Target, large ribosomal subunit protein uL23 (Terrabacteria group): MNIHEIIRRPILTEKSVRGNEAGKYTFEVAPGANKLAVKQAVEGIFSVQVRKVNVINIPGRVRRRGRYTYTSARMRKAIVTLAPGQKIDLESLT

Starting binder, a nanobody numbered sequentially along its chain: QVQLQESGGGLVQPGGSLRLSCAASGTLVSKYLMGWYRQAPGKERELVASIYGNGKLEYAESVEGRFTISRDNVKNTLYLQMNSLKPEDTAMYYCRDFGLFSWGQGTQVTVSS

Computed backbone of the complex, before any changes:
Amino acid sequence: MNIHEIIRRPILTEKSVRGNEAGKYTFEVAPGANKLAVKQAVEGIFSVQVRKVNVINIPGRVRRRGRYTYTSARMRKAIVTLAPGQKIDLESLT
Amino acid sequence: QVQLQESGGGLVQPGGSLRLSCAASGTLVSKYLMGWYRQAPGKERELVASIYGNGKLEYAESVEGRFTISRDNVKNTLYLQMNSLKPEDTAMYYCRDFGLFSWGQGTQVTVSS
Repeated sequence: MNIHEIIRRPILTEKSVRGNEAGKYTFEVAPGANKLAVKQAVEGIFSVQVRKVNVINIPGRVRRRGRYTYTSARMRKAIVTLAPGQKIDLESLT
Repeated sequence: QVQLQESGGGLVQPGGSLRLSCAASGTLVSKYLMGWYRQAPGKERELVASIYGNGKLEYAESVEGRFTISRDNVKNTLYLQMNSLKPEDTAMYYCRDFGLFSWGQGTQVTVSS
């Protein structure tokens, strides 16, 4: 799995943005991405040092579109904790 | 607001050369991992070359030795020097900033006799 395909997008919610102040950043990641792959990708993309990665699978949810039901897409999420004094510049994402 | 604008594409003969430029605004080209992608008709977009914030370079096997990625931090511009061009290099070329999840609009490169 290529480093360039591992980090799909930042997840910016009220909870995750609050974590940014503590050096924790949340991303949607590719299916099957493991902690080492995510660590290497974040370090390469953002030029930072990563101390810890937690990976979480979010199951699909049953949804309705008109008279049809379907299961929404599954998502794999990673919470990345940077080494002390490291920061990702969120202002560049606006 | 981040913007990436590619230029320098065109029509060239096999064996020719082109230099693509990607002018960045709202960010620095040295800040995050950046790269060039290309997409030929009917094919998936593929990474061609990348440059890390620390200057490390990576190339796709199909272009190694022929293409050179570089940047000019004063002009805030990313470059792709393409030498020894082949018909299979014909594609739309895109600049990407991986840290900002941003793409340029693309510049067309056509290699034909």

The site on the target spans helical residues (Ile3 to Glu5, Gly44 to Phe46), strand residues (Arg8 to Pro10, Phe27) and loop residues such as Asp89, Ser92 and Leu93. All structures and binding effects here are computed, not measured. Every substitution is in the binder, and each mutant is compared with the reference, the best design so far.

## K31R

Lys31 in CDR1 forms a salt bridge with target Asp89. K31R leaves predicted affinity about unchanged. Arginine keeps the bridge, so either positive side chain seems to serve.

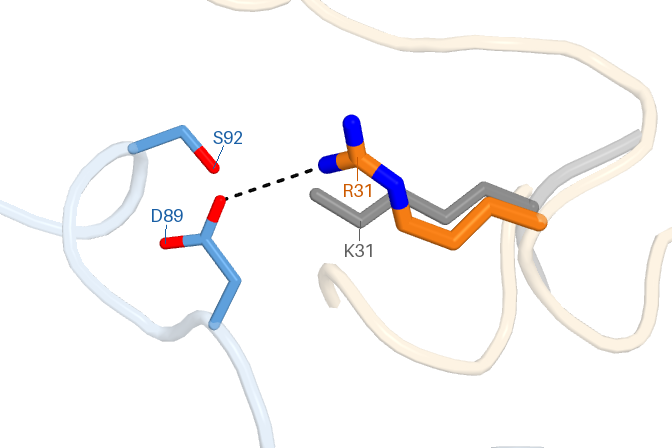
K31R beside target Asp89 and Ser92, with the old side chain gray, the new one orange and target residues blue. The close-ups each come from a single predicted structure, whose polar contacts are dashed; a bond that most other predictions lack is treated as absent in the text.

## L100P

Leu100 in CDR3 packs against target Leu93. Built into the reference, L100P greatly loosens predicted binding. No reliable pose emerges; proline may distort the loop by restricting its backbone.

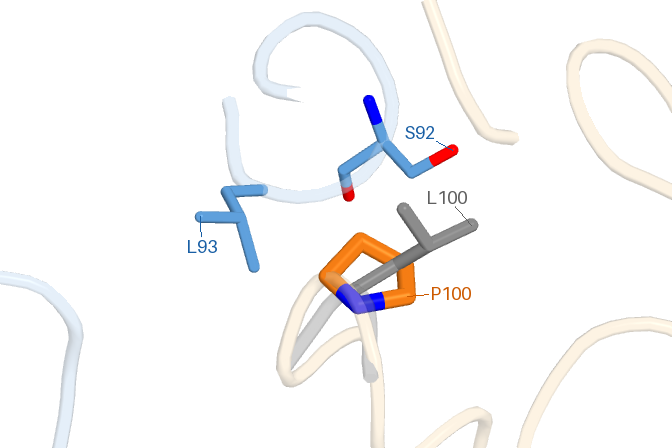
L100P with target Ser92 and Leu93.

## L33E

Leu33 in CDR1 rests on target Ile45, and their backbones share a hydrogen bond. The L33E mutant is classed as roughly neutral for predicted affinity. Glutamate retains both contacts and hydrogen-bonds to target His4, perhaps offsetting the cost of bringing a charge into the interface.

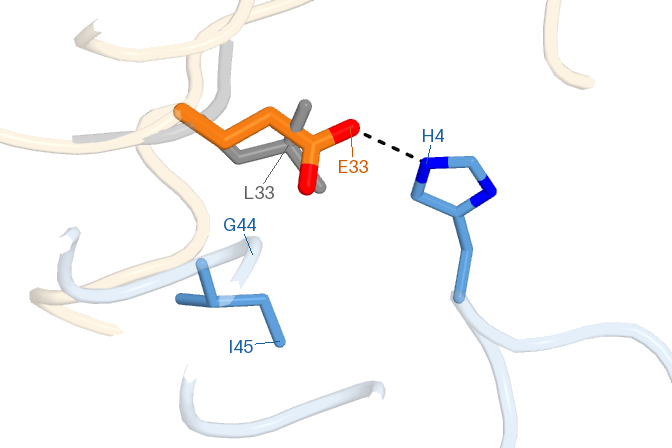
L33E with target His4, Gly44 and Ile45.

## F101M

Phe101 in CDR3 nestles among target Ile7, Arg8, Arg9, Pro10, Phe27 and Phe46. With F101M in place, the binder is predicted to fall far behind the reference. Its placement becomes uncertain. Methionine is hydrophobic, but probably cannot fill this pocket as a flat, rigid ring does.

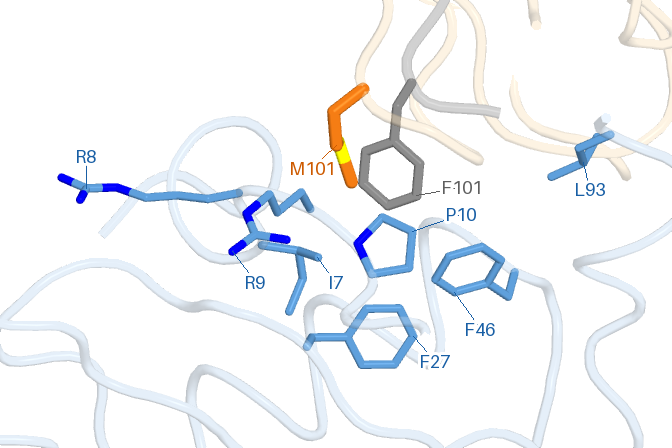
F101M with target Ile7, Arg8, Arg9, Pro10, Phe27, Phe46 and Leu93.

## L100D

L100D replaces the leucine lying against target Leu93. Predicted binding strength shrinks sharply, and no dependable pose is found. A negative charge may be unwelcome beside Leu93, with the target's Asp89 also nearby.

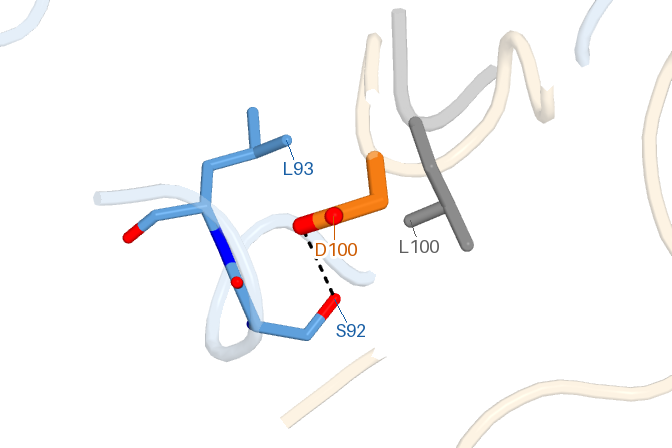
L100D with target Ser92 and Leu93.

## Y52N

Tyr52 in CDR2 covers target Ile3 and Gly44. Y52N lowers predicted affinity. Asparagine only grazes Gly44 and Ser47, suggesting that it is too short to replace the ring's packing.

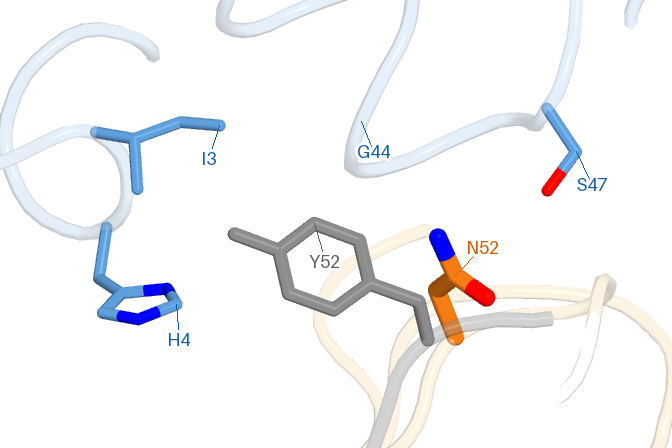
Y52N with target Ile3, His4, Gly44 and Ser47.

## K31S

K31S replaces the lysine paired with target Asp89. In the reference, this substitution is predicted to loosen binding severely. No convincing pose remains. Serine lacks the reach and charge that lysine and arginine share, and either may matter.

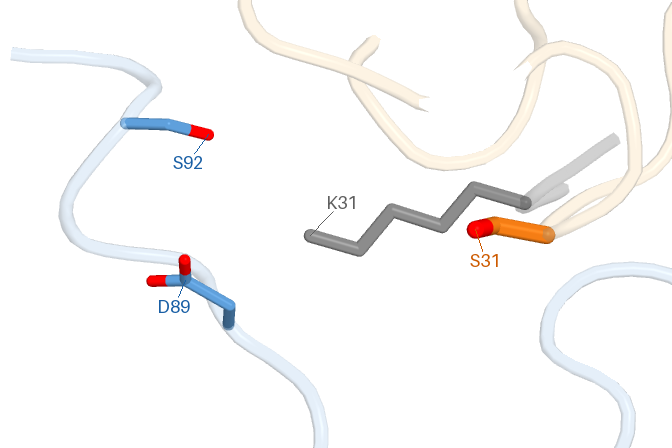
K31S with target Asp89 and Ser92.

## F98Y

Phe98 in CDR3 packs against target His4 and Ile45. The prediction classes F98Y as strongly affinity-reducing. Yet tyrosine keeps both contacts and hydrogen-bonds to the His4 backbone, while binder Leu33 also meets His4. These contacts do not explain the loss, though the larger side chain may be crowded.

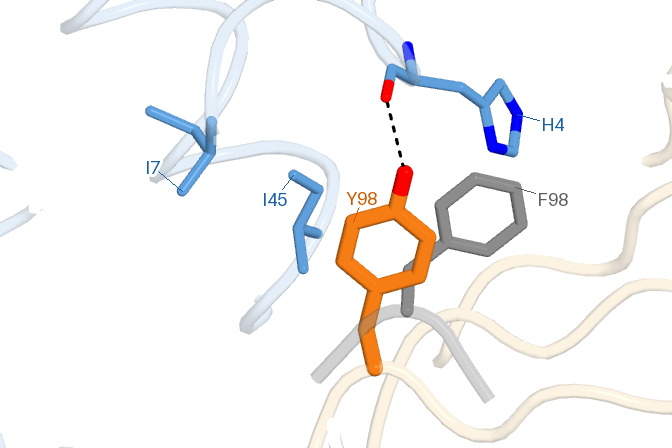
F98Y with target His4, Ile7 and Ile45.

## G99A

Gly99 in CDR3 lightly brushes target Ile45 and Phe46. Carrying G99A, the binder underperforms the reference by a wide predicted margin.

Alanine packs on Phe46, and binder Lys31 gains a backbone hydrogen bond with target Ser47. However, binder Phe101 loses Phe27 and Phe46, and binder Tyr32 loses its hydrogen bond to the Asp89 backbone. One methyl group apparently displaces more valuable contacts.

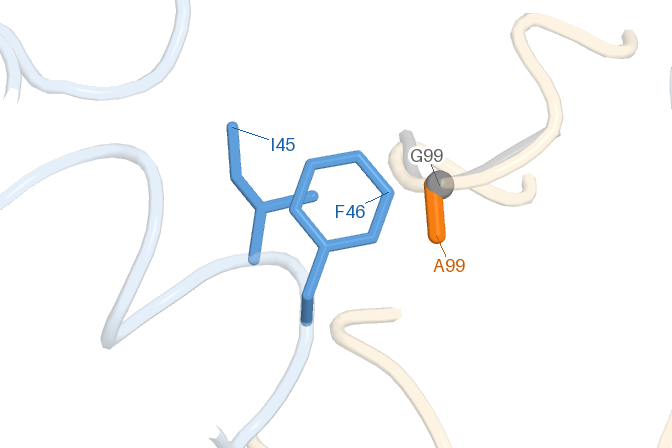
G99A with target Ile45 and Phe46.

## F101D

F101D replaces the ring seated by target Phe27 and Phe46. Computed binding strength drops steeply, with no trustworthy pose. Although target Arg8 and Arg9 border the pocket, it appears to need nonpolar bulk more than an opposite charge.

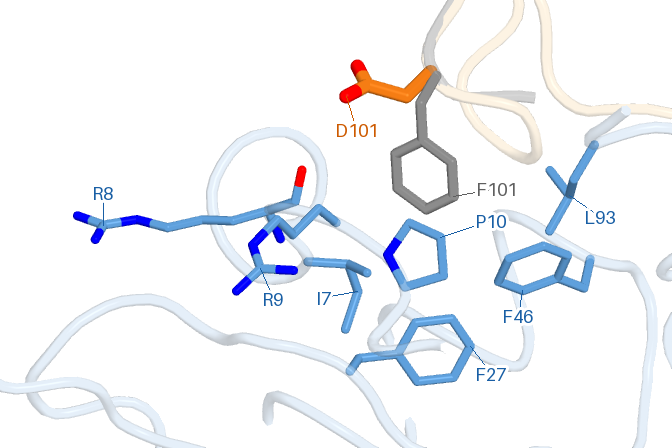
F101D laid onto the earlier design's pose, with target Ile7 to Pro10, Phe27, Phe46 and Leu93.

## F98L

F98L changes the ring that contacts target His4 and Ile45. It raises predicted affinity, and this mutant becomes the reference. Leucine keeps both contacts, binder Leu33 now packs on His4, and framework Tyr37 hydrogen-bonds to it. A smaller side chain plausibly lets its neighbors close around the histidine.

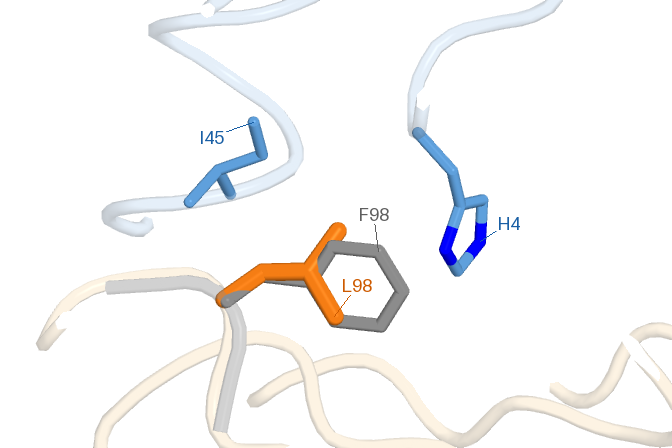
F98L with target His4 and Ile45.

## L100N

L100N replaces the leucine touching target Leu93. Added to the reference, it tightens predicted binding and is carried forward with F98L. Asparagine hydrogen-bonds to target Ser92. It may succeed by offering a polar group without aspartate's charge or proline's rigidity, although those two were tested before F98L.

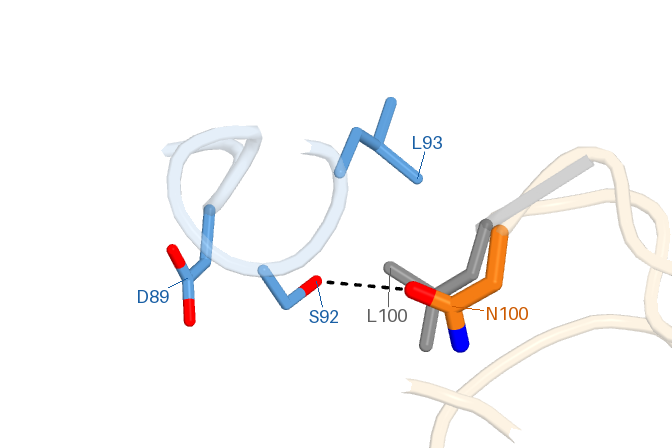
L100N with target Asp89, Ser92 and Leu93.

## E58D

Glu58 in CDR2 makes only glancing contact with target His4. E58D is predicted to be about affinity-neutral and is not kept. Aspartate has no steady target contact. The salt bridge from binder Lys31 to Asp89 also disappears, so that bridge alone may not explain the result for K31S.

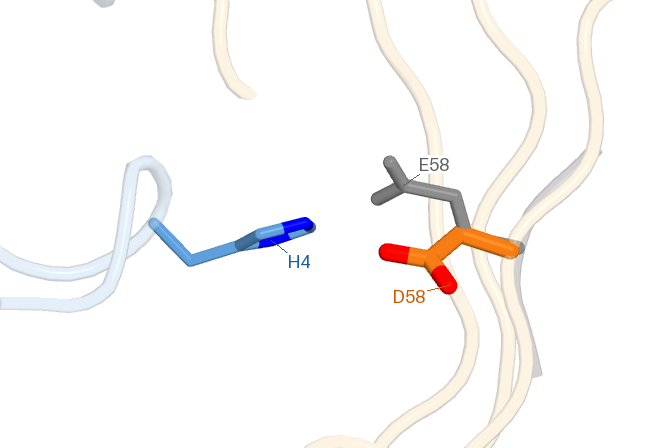
E58D with target His4.

## G53S

Gly53 in CDR2 just reaches target Ser47. With G53S in place, the binder roughly matches the reference in predicted binding. Serine makes the same faint contact, suggesting spare room but little to gain.

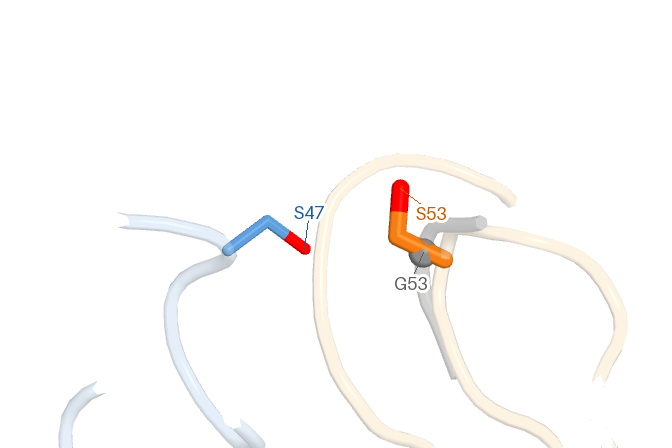
G53S with target Ser47.

## F101S

In the reference, Phe101 occupies its pocket and also touches target Leu93. For the F101S mutant, expected binding strength falls drastically. No clear pose is found. Serine presumably leaves the pocket empty, reinforcing the case for a ring.

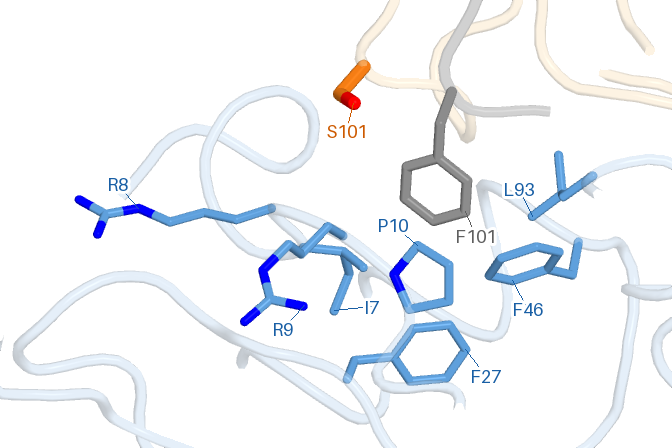
F101S laid onto the earlier design's pose, with target Ile7 to Pro10, Phe27, Phe46 and Leu93.

## E58R

E58R replaces the glutamate skimming target His4. It greatly lowers predicted affinity. Arginine packs on His4 and hydrogen-bonds to target Asn2, and binder Ser50 gains a hydrogen bond to His4, while binder Arg96 loses its own to the His4 backbone. Since aspartate is tolerated, added bulk or reversed charge may be responsible, but the contacts leave the cause unclear.

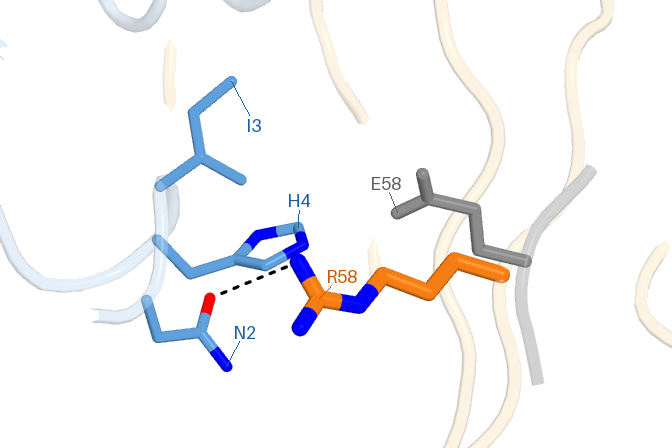
E58R with target Asn2, Ile3 and His4.

## S50R

Ser50 in CDR2 sits at the edge of contact with target His4. Introduced into the reference, S50R loosens predicted binding dramatically. The binder has no well-defined pose, probably because a long, charged side chain cannot fit beside His4.

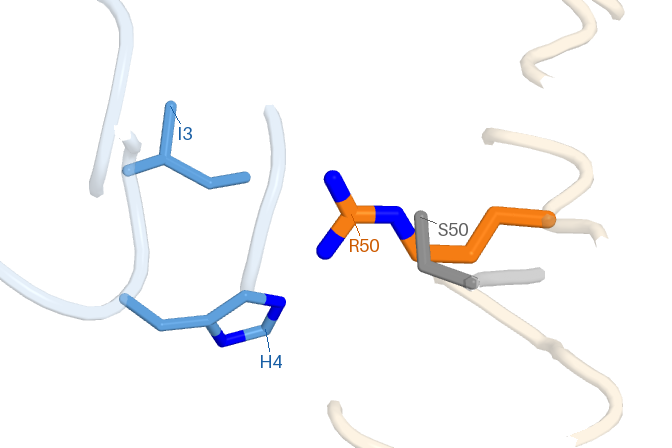
S50R with target Ile3 and His4.

## L98T

Leu98 lies against target His4 and Ile45. L98T is classed as affinity-enhancing in the prediction and joins L100N in the new reference.

Threonine keeps both contacts and hydrogen-bonds to His4. Within the binder, Ser50 also bonds to His4, Tyr37 switches from His4 to target Glu5, Leu47 packs on target Asn2, and Arg96 releases the His4 backbone. From tyrosine through phenylalanine and leucine to threonine, each smaller residue fares better, suggesting that space matters, with a well-placed hydroxyl perhaps helping.

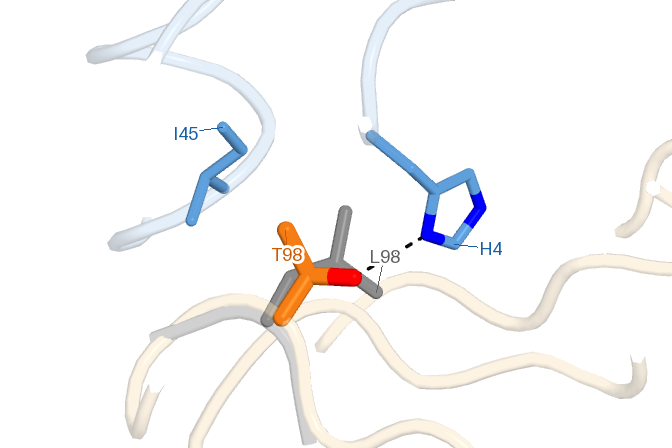
L98T with target His4 and Ile45.

## G99Y

G99Y replaces the glycine that grazes target Ile45 and Phe46. The mutant is predicted to perform far below the reference, and no credible pose results. Taken with G99A, this implies that the loop needs glycine's small size or backbone flexibility.

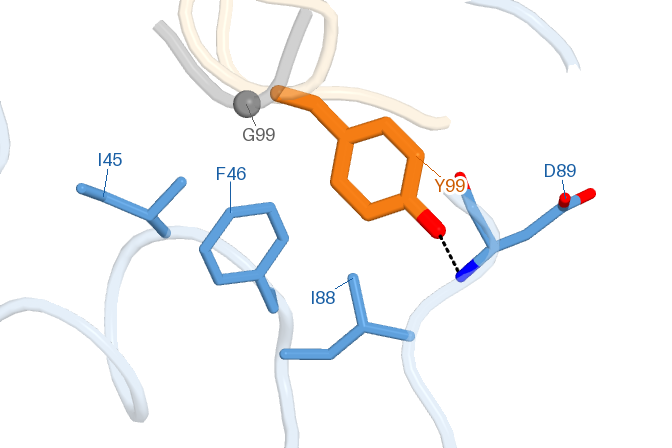
G99Y with target Ile45, Phe46, Ile88 and Asp89.

## What the target favors

The best design overall is F98T/L100N, predicted to bind far better than the starting nanobody, with a confidently modelled interface.

Its sequence: QVQLQESGGGLVQPGGSLRLSCAASGTLVSKYLMGWYRQAPGKERELVASIYGNGKLEYAESVEGRFTISRDNVKNTLYLQMNSLKPEDTAMYYCRDTGNFSWGQGTQVTVSS

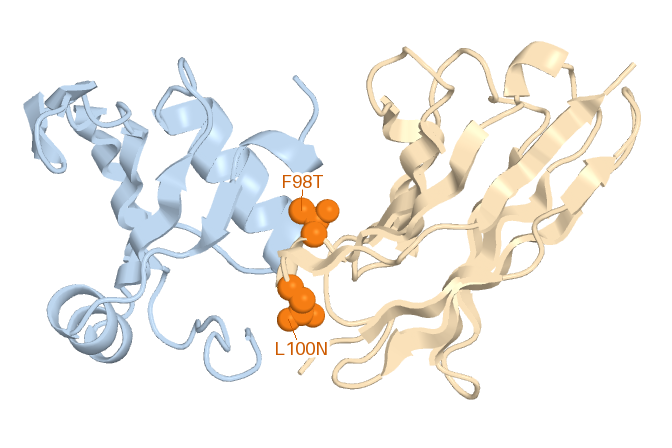
The final complex, with the target pale blue, the binder pale orange and side chains that differ from the start as orange spheres.

The predictions favor an aromatic anchor, binder Phe101, in the pocket around target Pro10, Phe27 and Phe46, with glycine kept at binder position 99. They also favor a compact residue at 98, best of all threonine, which joins binder Leu33, Tyr37, Leu47 and Ser50 around target His4.

At binder position 100, neutral, polar asparagine is preferred. In the final model it packs on target Leu93 without the earlier Ser92 hydrogen bond, so that bond may not be its whole advantage. Position 31 suits a long, positive side chain facing target Asp89, and Tyr52 supplies useful packing over target Ile3 and Gly44. Glutamate at 33, serine at 53 and aspartate at 58 make little predicted difference.

The predictions argue against replacing Phe101 or Gly99, shortening Lys31 or Tyr52, and placing proline or aspartate at 100. They also disfavor bulk near target His4, whether a ring at 98 or arginine at 50 or 58, even where it adds a hydrogen bond.